The chemical problem at this site on the HNH endonuclease from Caudoviricetes is that charged, polar and greasy groups sit side by side. A glutamate, a threonine and a tyrosine lie on strands, loops carrying basic and aromatic residues flank them, and a helix adds another tyrosine. A binder has to cover the nonpolar parts while leaving partners for any polar groups it buries.

The target sequence: MTFNIIEFSNYEVTKGGIVYNRYHKPIRRKWVGNNIYTKIYDSDKKARTVRVDKLVYQTYVQNPPYNYELEHIDGNQANCKLENLKYISPKNKVK

The starting binder, a nanobody (VHH): DVQLQASGGGSVQAGGSLRLSCVASQNISSFDSLGWYRQVPGSQRERVALILIDNTIYAGSVEGRFTISRDNAKNSIYLQMNNLKPEDSAVYYCRALSDPIYWGQGTQVTVSS

Computed backbone of the complex, before any changes:
């Protein structure tokens, strides 16, 4: 799911991976599998559970690819800082 | 410890223009995003305009009428507001997004019909 700042205009994410709600307060992050997720609500008030690393990347990288994976440069999947994220093509995934 | 000083508010007739300014106490290029928000009594602050990377993003109600800009050398961001409507009356706040969020003090804009 591609983050759309208009659809989720009540939320903001920093380059550090902190997601703020419409009251400008940080919201909780949690592990789901091997990635850090957060729960946000769209304009129809439907809950969406989204990867924090993808939110950071899609927000701060212009014209992100439609289908991609992210490498966490330090190997720490909880570190969703933009500087720790590297684009990789799905076909280049290490086995 | 970041200070944002907003100015340029005032009273204007509908159809008129105002330019808001916000001066930061430090280098504005260090922030993740810069923007203007507005608030009417009893409501939440709502996004008006945002600079994100090299993109500008506007609320639908102001698009085509308002322009956000910045001057890194003056550590300033601006909001040019044209064709003002009574619905644009609010307290306007500049904001710098980082960890934590920094807010300027508000500047009142009042648009008479």
């Amino acid at each position: 799911m591609t983050f759309n700042i208009i659809e989720f205009s009540n939320y903001e994410v920093t380059k550090g991976g902190i997601v703020y709600n419409r009251y400008h307060k940080p919201i909780r992050r949690k592990w789901v599998g091997n990635n850090i997720y957060t729960k946000i609500y769209d304009s129809d008030k439907k809950a969406r559970t989204v990867r924090v690393d993808k939110l950071v990347y899609q927000t701060y990288v212009q014209n992100p690819p439609y289908n991609y994976e992210l490498e966490h440069i330090d190997g720490n999947q909880a570190n969703c800082k933009l500087e720790n994220l590297k684009y990789i093509s799905p076909k280049n995934k290490v086995k | 410890d970041v200070q944002l000083q907003a100015s340029g508010g005032g009273s204007v007739q509908a159809g008129g223009s105002l330019r808001l300014s916000c001066v930061a106490s430090q280098n504005i290029s260090s922030f993740d995003s810069l923007g203007w928000y507005r608030q009417v009594p009893g409501s939440q602050r709502e996004r008006v305009a945002l600079i994100l990377i090299d993109n500008t993003i506007y609320a639908g109600s102001v698009e085509g009428r308002f322009t956000i800009s910045r001057d890194n050398a003056k550590n300033s961001i601006y909001l040019q507001m044209n064709n003002l409507k009574p619905e644009d009356s609010a307290v306007y706040y500049c904001r710098a997004l980082s960890d934590p969020i920094y807010w300027g003090q508000g500047t009142q804009v009042t648009v008479s019909s």

Residues are numbered sequentially along each chain, with no antibody numbering scheme. All structures and outcomes here were computed, and none was measured at the bench.

In the starting model, the nanobody's Arg47 and Arg95 formed salt bridges with the target's Glu12. CDR3 lay over the strands, CDR2 met the helix, and framework residues reached the target's Tyr23 and His24. Each step made one swap in the parent sequence, meaning the best design up to that point.

The first step was Asp99Gly, which left the parent sequence the far better binder in the prediction. Asp99, in CDR3, had hydrogen-bonded to the target's Thr14 and Tyr20 and rested against Ile18. The variant could not be placed on the target with confidence. A carboxylate suits a pair of hydroxyl donors, and glycine probably both removed that pairing and loosened the loop.

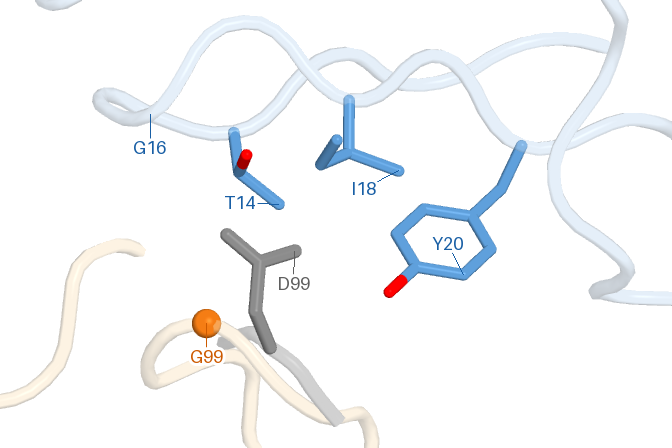
Asp99Gly laid onto the earlier pose near Thr14, Gly16, Ile18 and Tyr20, with the old side chain gray, the new one orange and target residues blue. Throughout, dashed lines are the polar contacts of just the one model drawn; the discussion ignores those that don't recur across predictions.

The binder with Leu52Met was predicted to underperform the parent sequence. Leu52, in CDR2, had leaned on Thr59 and Tyr60 of the target's helix, whereas methionine gave no reliable binding arrangement. Both are hydrophobic, so I suspect the flexible methionine chain offered a less definite shape to pack against.

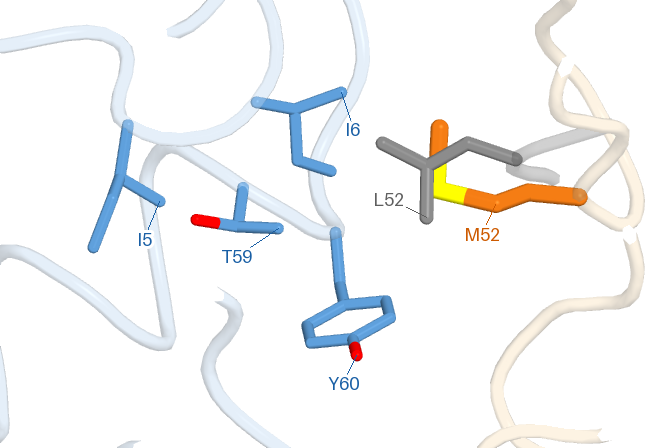
Leu52Met with the target's Ile5, Ile6, Thr59 and Tyr60.

If I had to sum up the prediction for Leu97Gln, it would be much worse. Leu97, in CDR3, had covered the target's Glu12 and Thr14, and with glutamine the model settled on no convincing complex. Polar residues still have carbon surfaces that a leucine can cover. An amide there may have cost more to strip of water than it could recover.

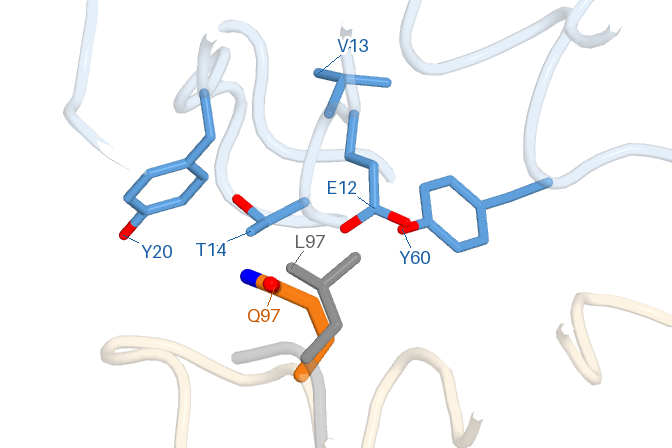
Leu97Gln laid onto the earlier pose, with the target's Glu12, Val13, Thr14, Tyr20 and Tyr60.

My read on Ile57Trp was probably no real difference in predicted affinity. Ile57, in CDR2, had no consistent contact with the target, and tryptophan only grazed the target's Ile6. A large ring at the rim apparently buried too little to matter, so Ile57 stayed.

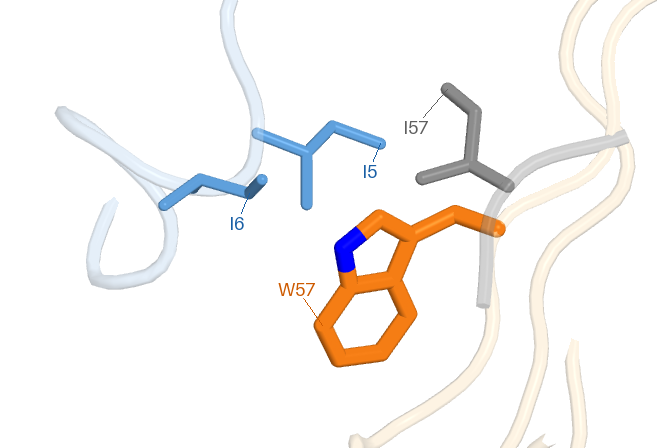
Ile57Trp beside the target's Ile5 and Ile6.

The Ile101Ala variant was expected to be better able to bind the target. Ile101, in CDR3, had touched the target's Tyr20 and His24, and alanine kept only the Tyr20 contact. The contacts alone don't explain the gain, though a small side chain may have let the loop sit more comfortably beside the two rings. Ala101 became part of the parent sequence.

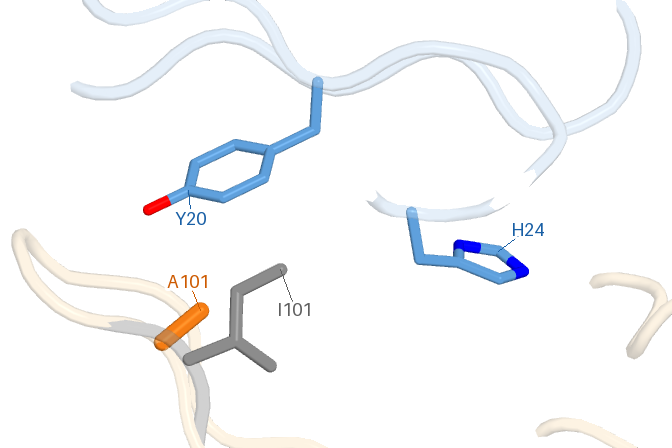
Ile101Ala with the target's Tyr20 and His24.

With Ala101Arg, the new parent sequence remained the far stronger predicted binder. Alanine's methyl group had sat against the target's Tyr20, while the arginine variant had no dependable placement. Arginine can stack on aromatic rings, but it needs room, and this spot seemed to offer little.

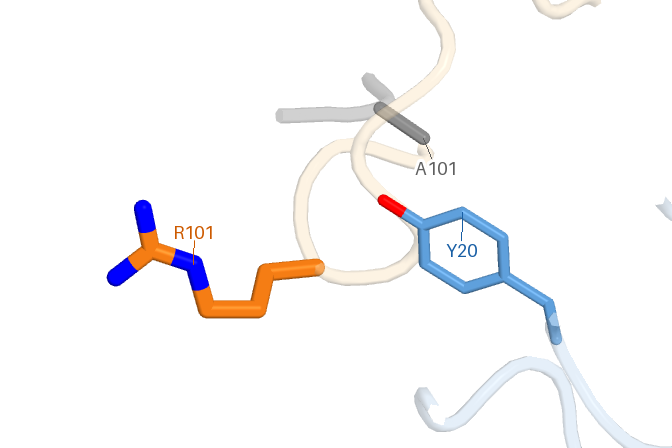
Ala101Arg laid onto the earlier pose beside the target's Tyr20.

The binder carrying Asp99Tyr fell far short of the parent sequence in the modelling. In this parent, Asp99's only steady contact was with the target's Ile18, and tyrosine yielded no trustworthy complex. A ring might look like a good neighbor for isoleucine, but with glycine also faring badly, the position seemed to need aspartate's compact, charged shape.

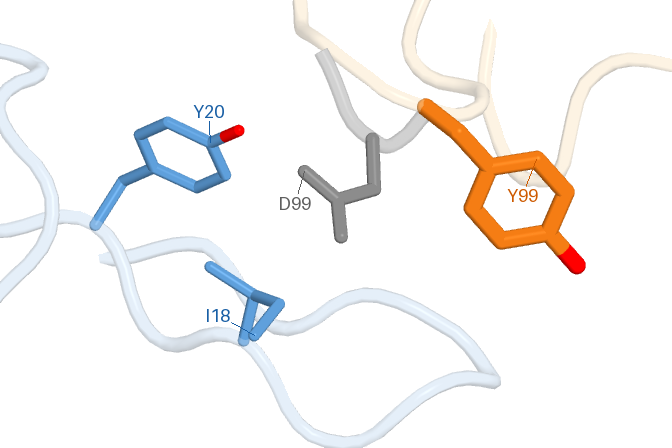
Asp99Tyr laid onto the earlier pose, with the target's Ile18 and Tyr20.

In brief, the computed verdict on Asp32Trp was far worse. Asp32, in CDR1, had nestled against the target's Thr14, Lys15 and Tyr60 and hydrogen-bonded to the Lys15 backbone. With tryptophan, the binder's position became uncertain. An indole cannot accept a hydrogen bond as a carboxylate does, and it was probably too bulky for such a close approach to the main chain.

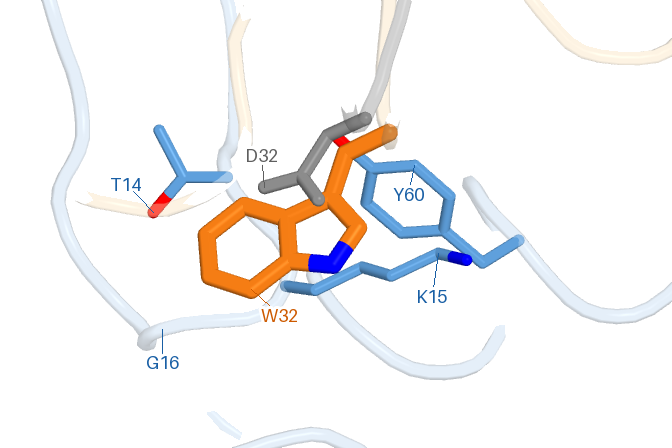
Asp32Trp with the target's Thr14, Lys15, Gly16 and Tyr60.

I read Pro100Gly as a large loss in predicted affinity. Pro100, in CDR3, had only brushed the target's Tyr20. Glycine made no lasting contact, and the neighboring Asp99 lost its contact with the target's Ile18. Proline restricts the backbone and glycine frees it, so the likely cost was the shape of the loop.

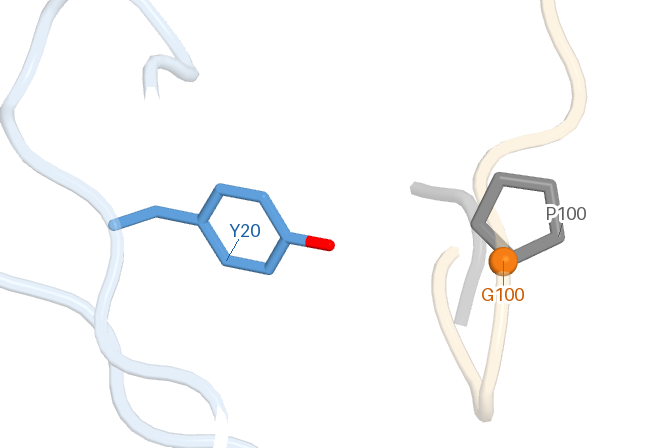
Pro100Gly near the target's Tyr20.

The Arg95Tyr variant was predicted to be much less able to bind. Arg95, at the base of CDR3, had lain against the target's Glu12 and formed a salt bridge with it. No credible complex emerged with tyrosine, whose hydroxyl can donate a hydrogen bond but cannot balance a partly buried negative charge.

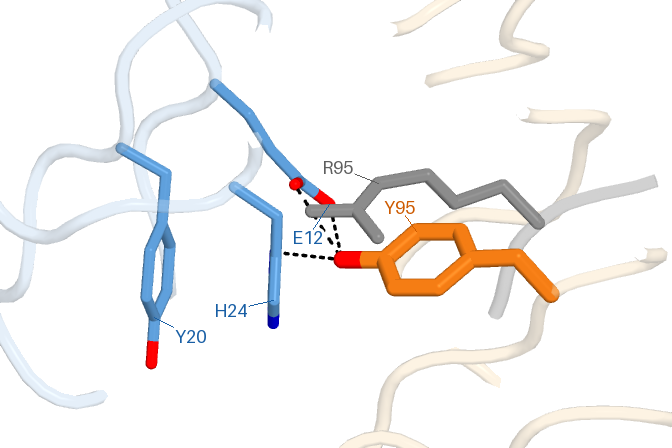
Arg95Tyr with the target's Glu12, Tyr20 and His24.

With Leu52Phe, the parent sequence was outperformed as a predicted binder. Where leucine had met the helix at Thr59 and Tyr60, phenylalanine lay against the target's Ile5, Glu12 and Val13. Elsewhere, the binder's Ile57 gained contact with Ser9, and its Arg95 with His24. The broad, rigid ring plausibly found a better nonpolar seat by Ile5 and Val13 and adjusted the fit around it. Phe52 was carried forward alongside Ala101.

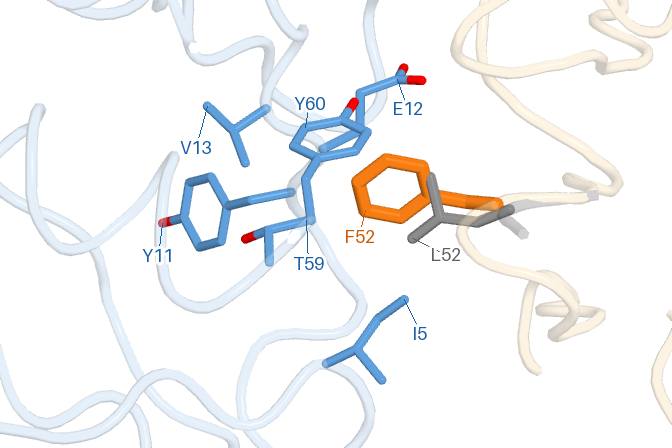
Leu52Phe, with the old binder laid onto the new pose, among the target's Ile5, Tyr11, Glu12, Val13, Thr59 and Tyr60.

The binder with Leu97Lys was computed to trail this parent sequence badly. Leu97 now touched the target's Glu12, Thr14, Tyr20 and His24, and lysine left the binding geometry unresolved. A positive charge near Glu12 sounds attractive, but the binder's Arg95 already paired with that glutamate. As with glutamine, burying a polar tip in leucine's place was probably costly.

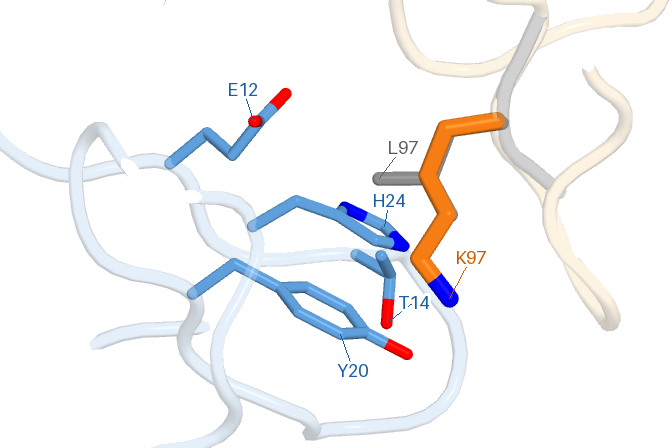
Leu97Lys laid onto the earlier pose, with the target's Glu12, Thr14, Tyr20 and His24.

In a word, the prediction for Ala101Thr was worse. Ala101 by then rested against the target's His24. Threonine kept that contact and added a hydrogen bond to the histidine, but the binder's Leu97 lost touch with Glu12. The extra bulk may have nudged the loop enough to outweigh the new bond, which fits alanine being favored over isoleucine and arginine too.

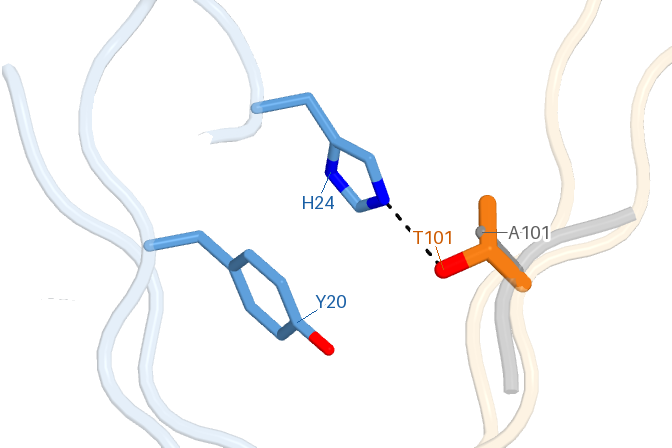
Ala101Thr with the target's Tyr20 and His24.

My reading of Arg95Val was a steep drop in modelled affinity. In this parent, Arg95 both formed the salt bridge to the target's Glu12 and hydrogen-bonded to His24 while lying against it. The valine variant found no well-defined placement. Valine has neither the reach nor the charge for those jobs, and together with tyrosine it pointed to a need for arginine's long, positive side chain.

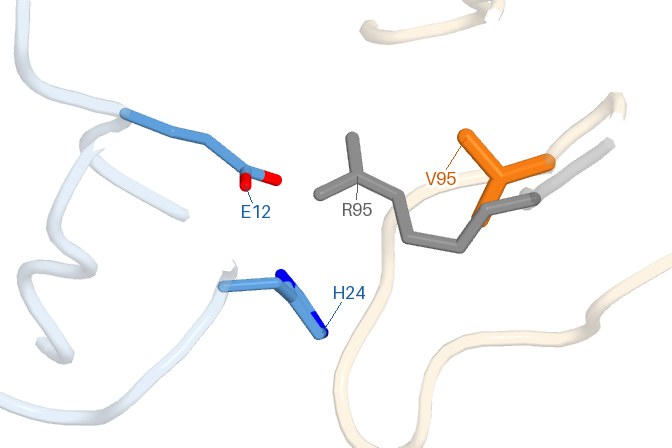
Arg95Val with the target's Glu12 and His24.

The Phe52Ile variant was expected to be less able to bind the target. Isoleucine gave up the ring's contacts with the target's Ile5, Glu12 and Val13, touched Tyr60 instead, and the whole binder shifted. Its Asp32 gained contact with Tyr60, Tyr37 hydrogen-bonded to Glu12, and Arg45 made a backbone hydrogen bond with His24. In exchange, its Ser33 lost a hydrogen bond to Glu12, and Glu46 lost both a salt bridge to Arg22 and contact with Tyr23. This suggested that the aromatic ring helped hold the more favorable arrangement.

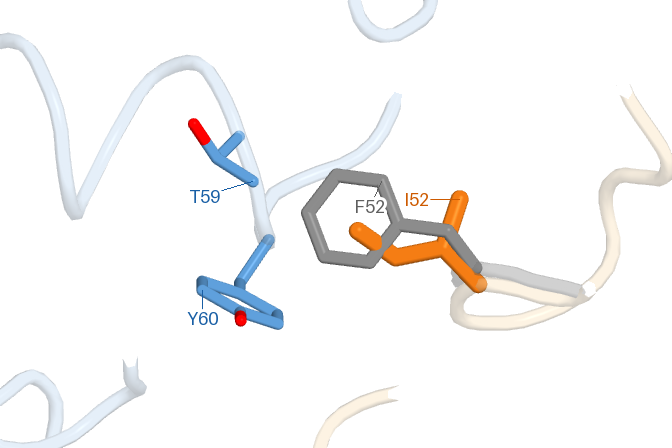
Phe52Ile, with the old binder laid onto the new pose, beside the target's Thr59 and Tyr60.

Against Leu97Val, the parent sequence stayed far ahead in predicted binding. Valine kept contact with the target's Glu12 and Tyr20 but let go of Thr14 and His24, and the binder moved. Its Tyr37 and Arg95 gained contacts with Glu12 and its Phe52 with Tyr60, while the Ser33 hydrogen bond and both Glu46 interactions disappeared. Valine was apparently too short to span the four target residues that leucine had reached.

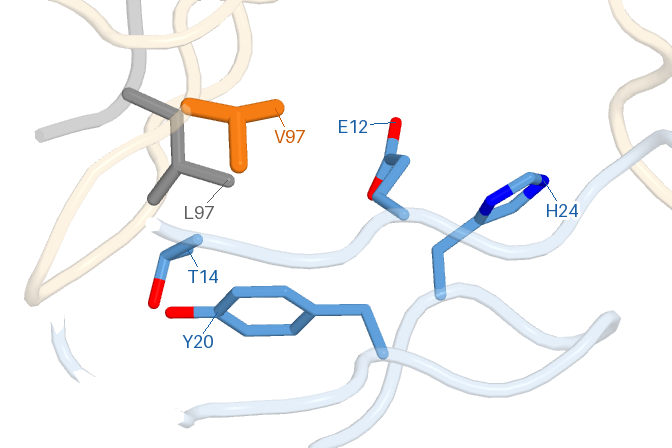
Leu97Val with the target's Glu12, Thr14, Tyr20 and His24.

The binder with Asp32Ile was predicted to underperform the parent sequence by a wide margin. Asp32 had still been touching the target's Thr14 and Lys15 and bonding to the Lys15 backbone, and isoleucine produced no reliable complex. Since isoleucine is much smaller than tryptophan, bulk alone was an unlikely explanation. Both swaps removed the negative charge and the hydrogen-bond acceptor.

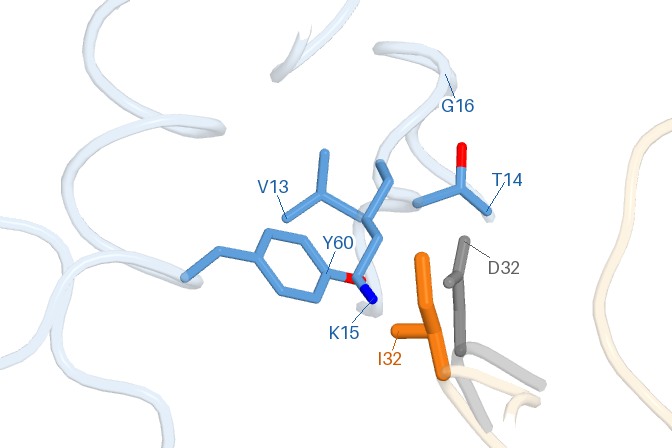
Asp32Ile laid onto the earlier pose, with the target's Val13, Thr14, Lys15, Gly16 and Tyr60.

Summed up, Leu97Ile came out much worse in the calculation. Like valine, isoleucine retained only the target's Glu12 and Tyr20, and the binder was repositioned. New hydrogen bonds ran from its Tyr37 to Glu12 and, through backbone, from Arg45 to His24 and Arg47 to Asn10, but the same Ser33 and Glu46 interactions were lost. Isoleucine matches leucine in size and differs in branching next to the backbone, so shape seemed to matter as well as hydrophobicity.

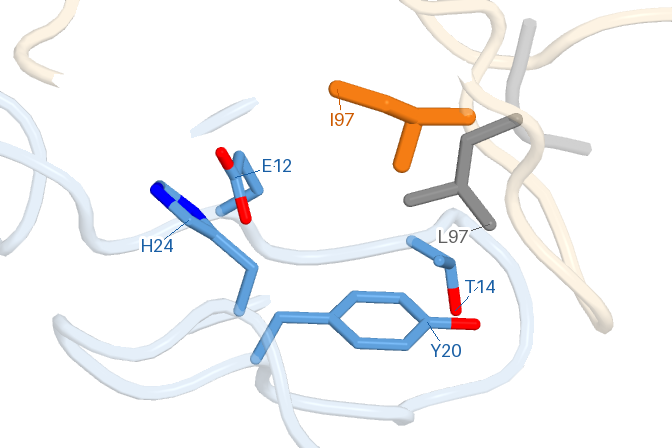
Leu97Ile with the target's Glu12, Thr14, Tyr20 and His24.

The best design overall was Leu52Phe+Ile101Ala. It was predicted to bind far better than the starting nanobody, although its modelled interface was only moderately confident.

The final sequence: DVQLQASGGGSVQAGGSLRLSCVASQNISSFDSLGWYRQVPGSQRERVALIFIDNTIYAGSVEGRFTISRDNAKNSIYLQMNNLKPEDSAVYYCRALSDPAYWGQGTQVTVSS

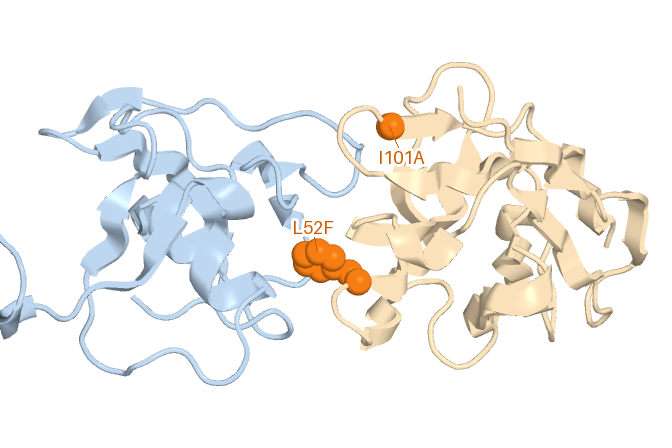
The whole final complex, with the target pale blue, the binder pale orange and the side chains that differ from the start as orange spheres.

For this target, the predictions favored a binder built around Glu12 and its neighbors. Binder position 95 called for arginine, pairing with Glu12 and reaching His24, and position 97 for leucine, spanning Glu12, Thr14, Tyr20 and His24. Aspartates were preferred at 32, against the Lys15 backbone, and at 99, where the final model showed hydrogen bonds to Thr14 and Tyr20. Phenylalanine did best at 52, by the target's Ile5 and Val13. Within CDR3, a small alanine at 101 and a rigid proline at 100 were favored. The binder's Ser33, Glu46 and Arg47 added polar contacts, though they were never swapped.

The predictions argued against replacing either aspartate or Arg95 with the uncharged residues tried, putting polar or beta-branched side chains at 97, enlarging 101, using aliphatic chains at 52, or loosening CDR3 with glycine. Extra bulk at 57 brought no predicted benefit, and new hydrogen bonds did not compensate when the surrounding fit was disturbed.